# Reading a minibinder's interface with a recombinase

A tryptophan sits in the site studied here, part of a hydrophobic patch bordered by arginines and aspartates. The target is a resolvase/invertase-type recombinase catalytic domain-containing protein from Actinomycetes, and the binder is a 68-residue minibinder with two helices. All structures here are computed, so every effect on binding is a prediction rather than a measurement.

Target sequence: MILPDSFCYSRFMRIGEAAAYLNMSVVGVRKAASEGRLPSRRTGSGQRVFDRTDLDAYLGRPPAPDKAPADRVEALYCRVSGSTGQESSLANQESMLRESASGAVYRVYKDRGSGLRETRAGLDRMLDDAAKGHFTVVRVVWRDRLARFGVAWIERYLSVVGVTVEVLREHGDKSLVEELMDDFMALLASFSGRFYRLRSKQNQRRLLDDAAARLEEG

Starting binder: DEEREEILENMLEGVLVFMMVVKMLYKFEVAQTGGNLSPEDIAEYKHMYNTLARLADKLQAKLDRVRQ

The predicted pose of the binder on its target:
């Protein structure tokens, strides 16, 4: 089965990248993989790729035994406008998310209001807590609860800090305005350069910093 | 006019969300580097944030005029 192109799979690395990540020679990585000490997979083109989780385990595990199961920890995000119906809608969103939770729930983050500059304290806190490693997934009932526009940037930030986004009720074609705003945000990111590059640059920097920190610790 | 107001509100929301993301990425990189983010990277983050803030101010001013 062919992996989807380009959405990749920033957690998968080819052998050269894996060698740099592990601070090992390519020959050493190939030997570890062929001997089964380092799990690997092959793409549809036959290239060997490595899951970042497996690389992290190879680097820092005690001789252990049980890799911790992937602990799913959920953060739930709920939001309403500052107009009518606000409390029952927040409670309904929370209830829907809790009833469908498939892991421990760390915290529910809530925002109320239609103001733009200072009304997203819950989102701000959630993004900050994500960087601290408190949860592994953010869940919302609808995608536009995170934002009407620019959700992709929130998702990119969360991806950088190791958190995925799951939406309970995916639907709706984007309106023309939403499409224009996404293009506008992509243009702004392209102009800045840094945010657009962040996925690959941040992954590379994280890999190098993690490797350096492990060498210094060890 | 209401359509124009809605477009400006949506653009402003997008810019403010982007500013929040830039701030969070900065904080994350500072934590990851133990405070050793290069001066060039710091300047780039400041430039991005300040540019977006100026755009947000301009959008707010246009929005205020439409609401008059």

Each variant is compared with the parent, meaning the best design so far.

## 1. E13D

Is E13D a gain, a loss or neutral for binding?

Prediction: Loss. Binder E13 forms salt bridges with target R120 and R148 and hydrogen-bonds to the R148 backbone. Aspartate keeps the charge but is one carbon shorter, so it may reach these partners poorly in this parent. The variant cannot be placed reliably, which leaves that explanation tentative.

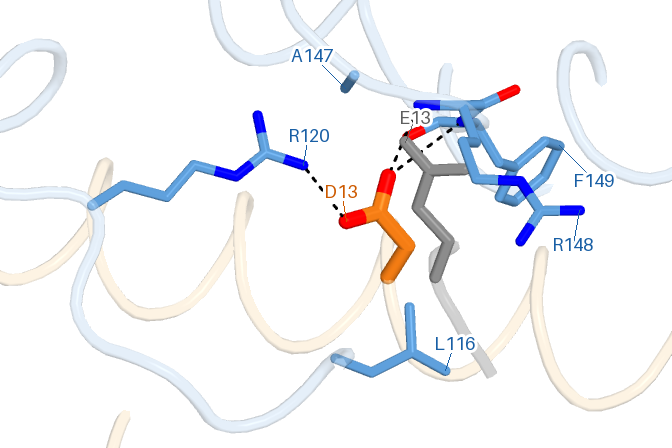
E13D, with the old side chain in gray, the new one in orange, and target residues including R120 and R148 in blue. In every panel, a dashed line is a polar contact in that particular model; only those that persist from model to model count as bonds in the text.

## 2. D57Y

Relative to the parent, does D57Y bind more tightly or more loosely?

Prediction: Much more loosely. D57, on the binder's second helix, pairs with target R117. Tyrosine removes the negative charge and adds a bulky ring, and no dependable bound structure emerges.

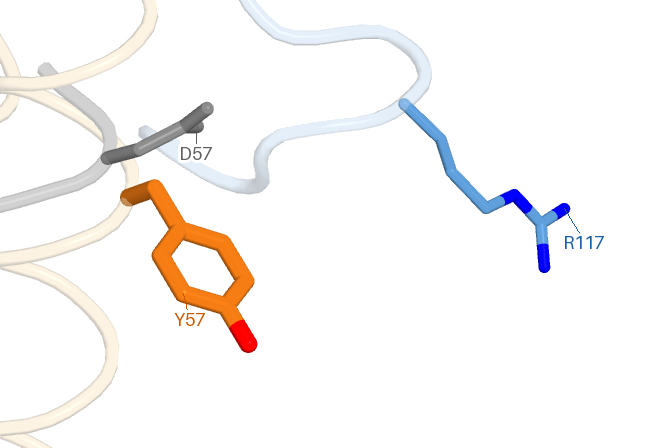
D57Y beside target R117.

## 3. D57L

What is the call on D57L: keep, cut or indifferent?

Prediction: Cut; modelled binding worsens sharply. Leucine is closer to aspartate in size, yet it too leaves the binder's placement uncertain. Neither leucine nor tyrosine can form the salt bridge to target R117, which suggests that the lost charge matters.

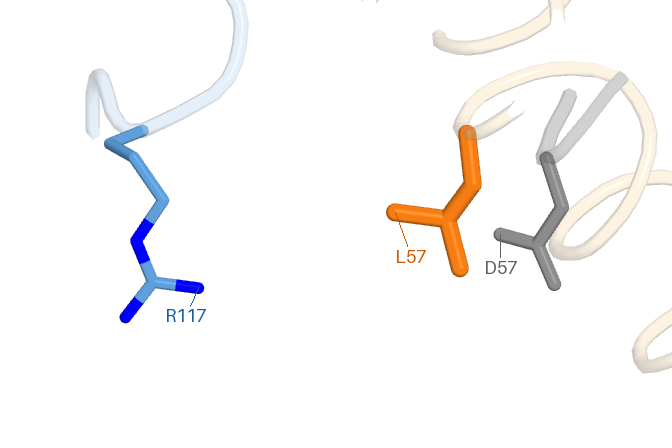
D57L beside target R117.

## 4. L12A

Does L12A count as a gain, a loss or neutral?

Prediction: Loss. L12, on the binder's first helix, rests against target L116. Alanine is probably too short to preserve this hydrophobic contact, though the variant's structure is too uncertain to confirm it.

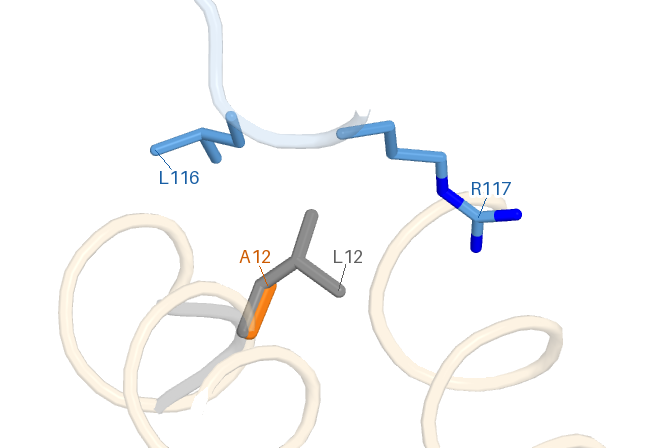
L12A laid onto the parent's pose, near target L116 and R117.

## 5. V15R

Is V15R a tighter or a looser binder than the parent?

Prediction: Far looser. V15, on the binder's first helix, only grazes target F184, M185 and L188, all nonpolar. The variant finds no convincing position on the target. A likely reason is that a long, charged arginine is costly to bury among such neighbours.

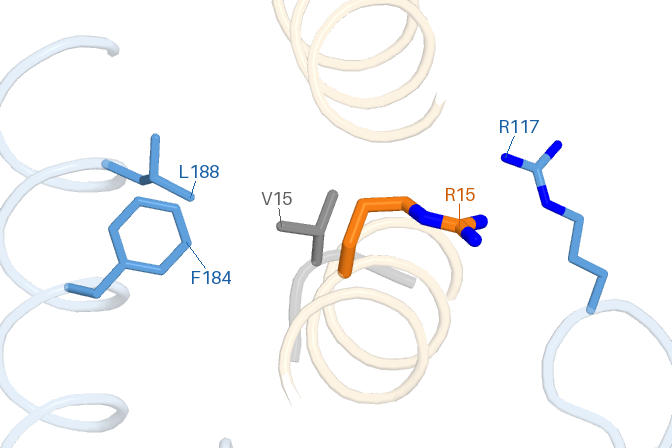
V15R laid onto the parent's pose, with target R117, F184 and L188.

## 6. M24H

Keep, cut or indifferent: which fits M24H?

Prediction: Keep; computed binding improves greatly. M24, on the binder's first helix, lies against target D124, L127, D128 and Y157. Histidine retains that packing and adds hydrogen bonds to the side chain and backbone of D124. Its polar ring plausibly suits this partly acidic, partly hydrophobic spot better than methionine does.

Elsewhere, binder M20 gains contact with target D124, while binder F18 loses target F195. This variant becomes the parent.

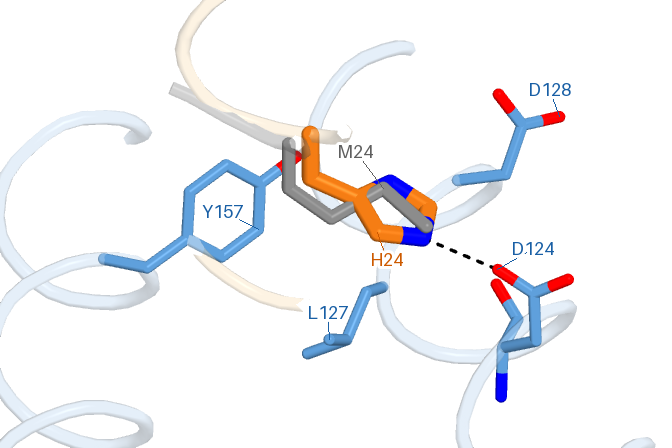
M24H among target D124, L127, D128 and Y157.

## 7. Q32Y

How would you label Q32Y: gain, loss or neutral?

Prediction: Neutral. At this position late in the binder's first helix, neither glutamine nor tyrosine holds a lasting contact with the target. The binder shifts in the model without any predicted benefit, so Q32 stays.

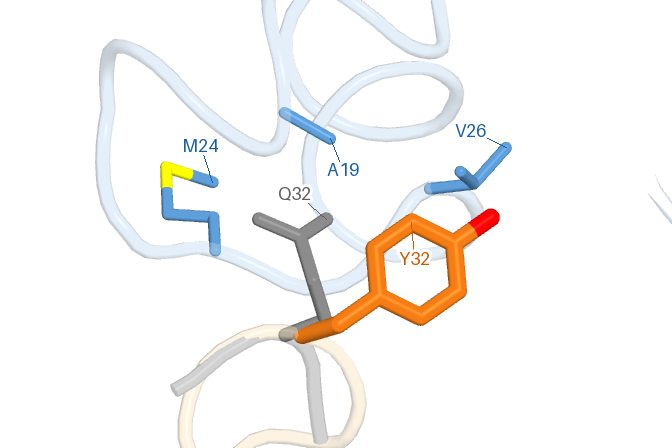
Q32Y with the parent laid onto the new pose, showing the target's A19, M24 and V26.

## 8. M11V

Does M11V tighten or loosen binding relative to the parent?

Prediction: Neither; expected affinity is about the same. Methionine and valine both meet target M181 from the binder's first helix. The smaller hydrophobic side chain seems sufficient but offers no advantage, and M11 remains.

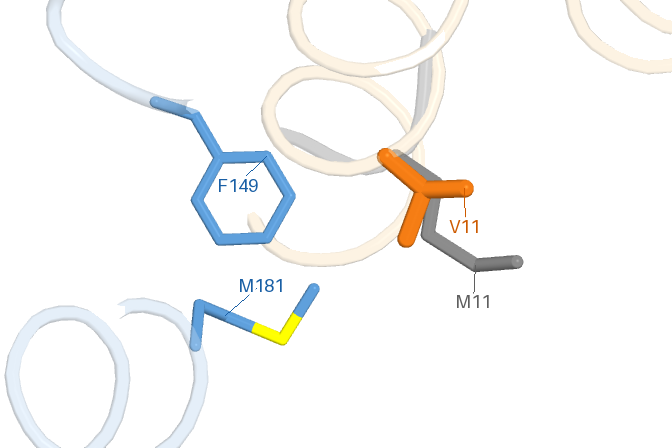
M11V with the parent laid onto the new pose, near target F149 and M181.

## 9. D57W

What is your verdict on D57W: keep, cut or indifferent?

Prediction: Cut; modelled binding worsens. Tryptophan gives up the salt bridge to target R117 and finds no stable partner in return. Binder L16 also loses R117, although binder F18 regains target F195. As with tyrosine and leucine, the missing negative charge is the likely cause.

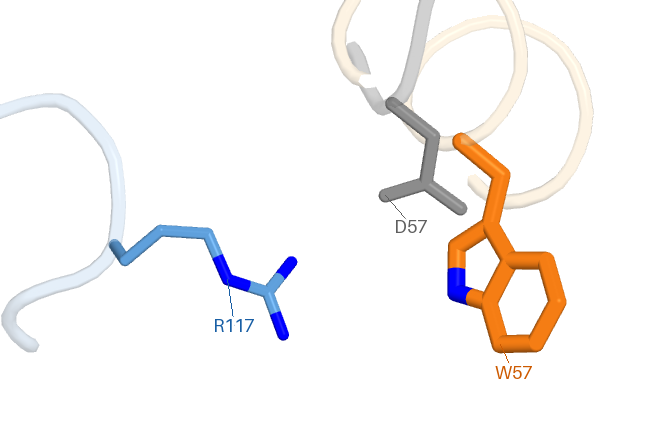
D57W beside target R117.

## 10. L16F

For binding, is L16F a gain, a loss or neutral?

Prediction: Neutral. On the binder's first helix, phenylalanine leans on target L116 and R117 just as leucine does, so the ring appears to add little. Target R148 gains a hydrogen bond with binder N10 and loses a salt bridge with binder E6. The parent is unchanged.

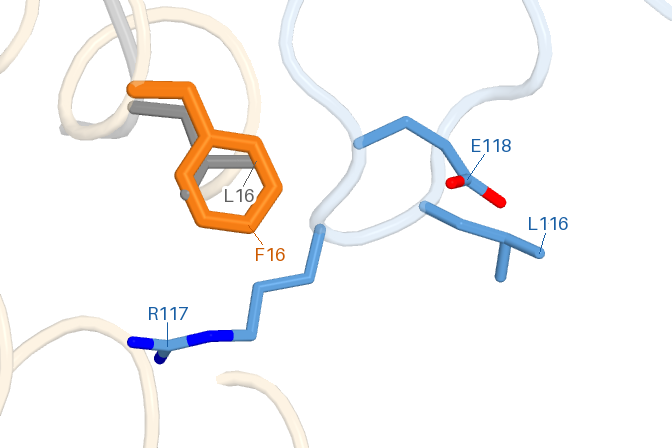
L16F with target L116, R117 and E118.

## 11. E44R

Compared with the parent, is E44R tighter or looser?

Prediction: Neither; computed affinity roughly matches the parent's. E44, on the binder's second helix, pairs with target R194 and R197 in the starting design but has no consistent partner in this parent. That may be why reversing its charge is tolerated. Arginine merely brushes target S192, the binder repositions, and binder E6 loses its bridge to target R148. E44 stays.

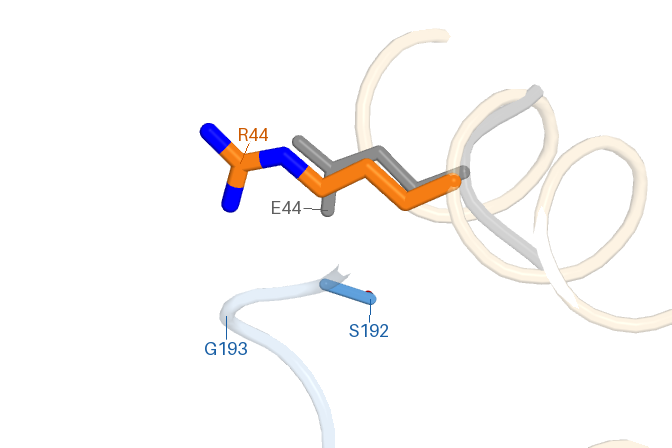
E44R with the parent laid onto the new pose, near target S192 and G193.

## 12. E29D

Is E29D one to keep, one to cut, or a matter of indifference?

Prediction: Indifferent; modelled binding is flat. In this parent, neither acid engages the target steadily from the first helix, so shortening the side chain probably sacrifices little. The bridge between binder E6 and target R148 again disappears. The mutation is not carried forward.

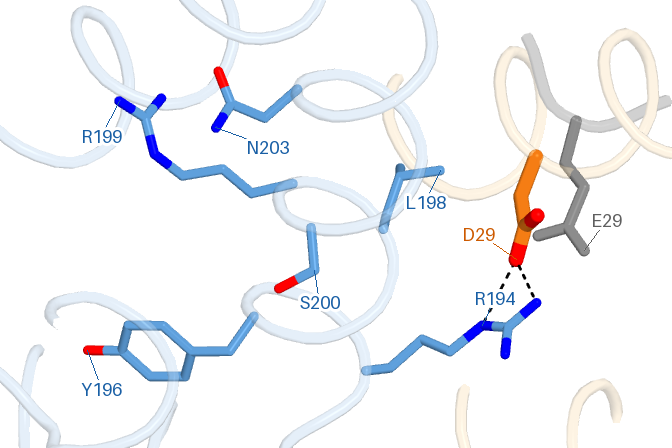
E29D with target residues including R194, L198 and R199.

## 13. F18A

Should F18A be labelled a gain, a loss or neutral?

Prediction: Gain. F18, on the binder's first helix, contacts target W153, L188 and S192. Alanine keeps only W153, and binder E6 loses its bridge to target R148. The contacts alone do not explain the improvement, though a small side chain may let the helix settle more easily beside the bulky tryptophan. The parent is now F18A/M24H.

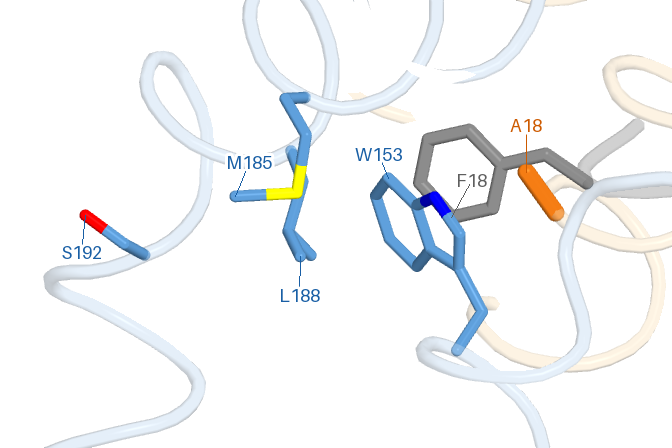
F18A with target W153, M185, L188 and S192.

## 14. E13D

Against the F18A/M24H parent, is E13D a tighter or a looser binder?

Prediction: Tighter. Here binder E13 bridges only to target R120, and aspartate preserves that bridge. The binder shifts, bringing its N10 against target R148, its M11 against target F149 and its V17 against target L123. Binder K23 loses its bridge to target D124.

The same mutation is unfavourable in the starting design, where E13 also holds R148. Here there may be less to lose, and the new packing may tip the balance. E13D joins the parent.

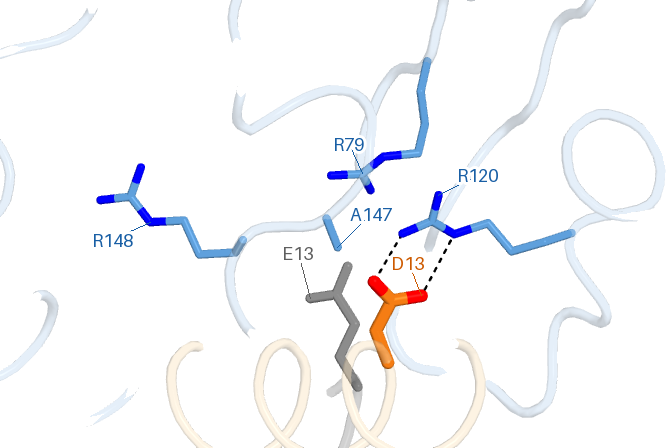
E13D with target R79, R120, A147 and R148.

## 15. E29D

With E13D/F18A/M24H as the parent, what is the call on E29D: keep, cut or indifferent?

Prediction: Indifferent; expected binding hardly moves. Binder E29 now forms salt bridges with target R194 and K201 and touches L198. Aspartate retains R194 and L198 but loses K201, suggesting that this bridge is dispensable. Binder I7 gains target M181, while binder V22 loses target W153. E29 stays.

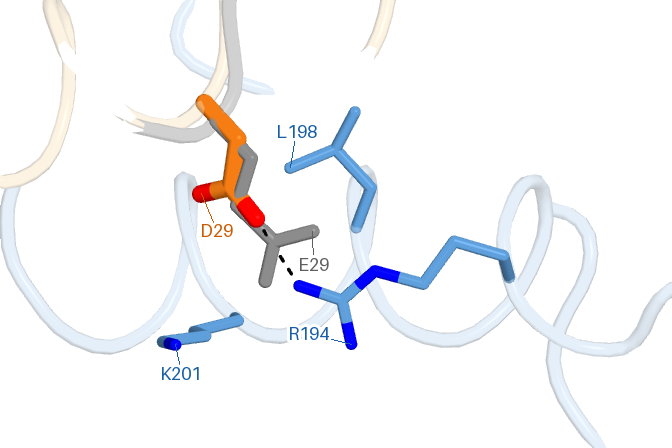
E29D with target R194, L198 and K201.

## The best design

E13D/F18A/M24H ranks highest, with predicted binding far better than that of the starting design.

Final binder: DEEREEILENMLDGVLVAMMVVKHLYKFEVAQTGGNLSPEDIAEYKHMYNTLARLADKLQAKLDRVRQ

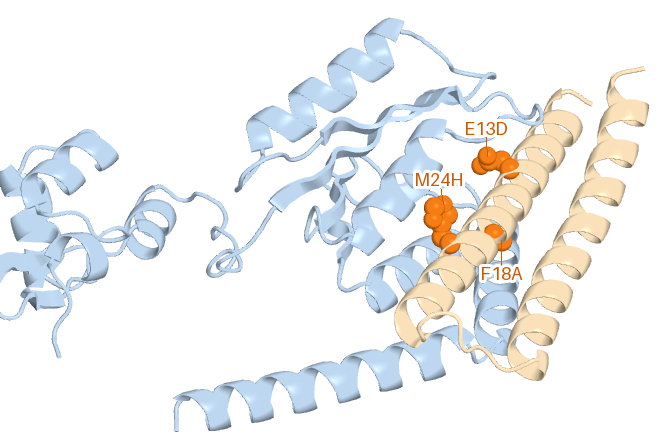
The whole final complex, with the target in pale blue, the binder in pale orange and the side chains of E13D/F18A/M24H as orange spheres.

## What this target wants

The predictions favor a first helix with a hydrophobic face. Binder V17, M20, V21, V22, L25 and F28 cover a surface that includes target L123, L127, W153, I154, Y157, V160 and F195. Binder M11 and V15 meet target M181 and M185. Beside target W153, alanine is preferred to phenylalanine at binder position 18.

Polar contacts frame this face. The largest predicted gain comes from histidine at binder position 24, which both packs and hydrogen-bonds to target D124. Binder K27 pairs with target D128, and binder E29, D41 and E44 face the basic patch around target R194, although the mutations tried at 29 and 44 make little difference. Binder position 13 offers an acid to target R120, with aspartate favored in the F18A/M24H background and glutamate in the starting design.

The predictions disfavor arginine at binder position 15, trimming L12 to alanine, and replacing D57 with a hydrophobic or aromatic residue. L12 and D57 show no steady contact in the final model, so the case for keeping them rests on earlier parents.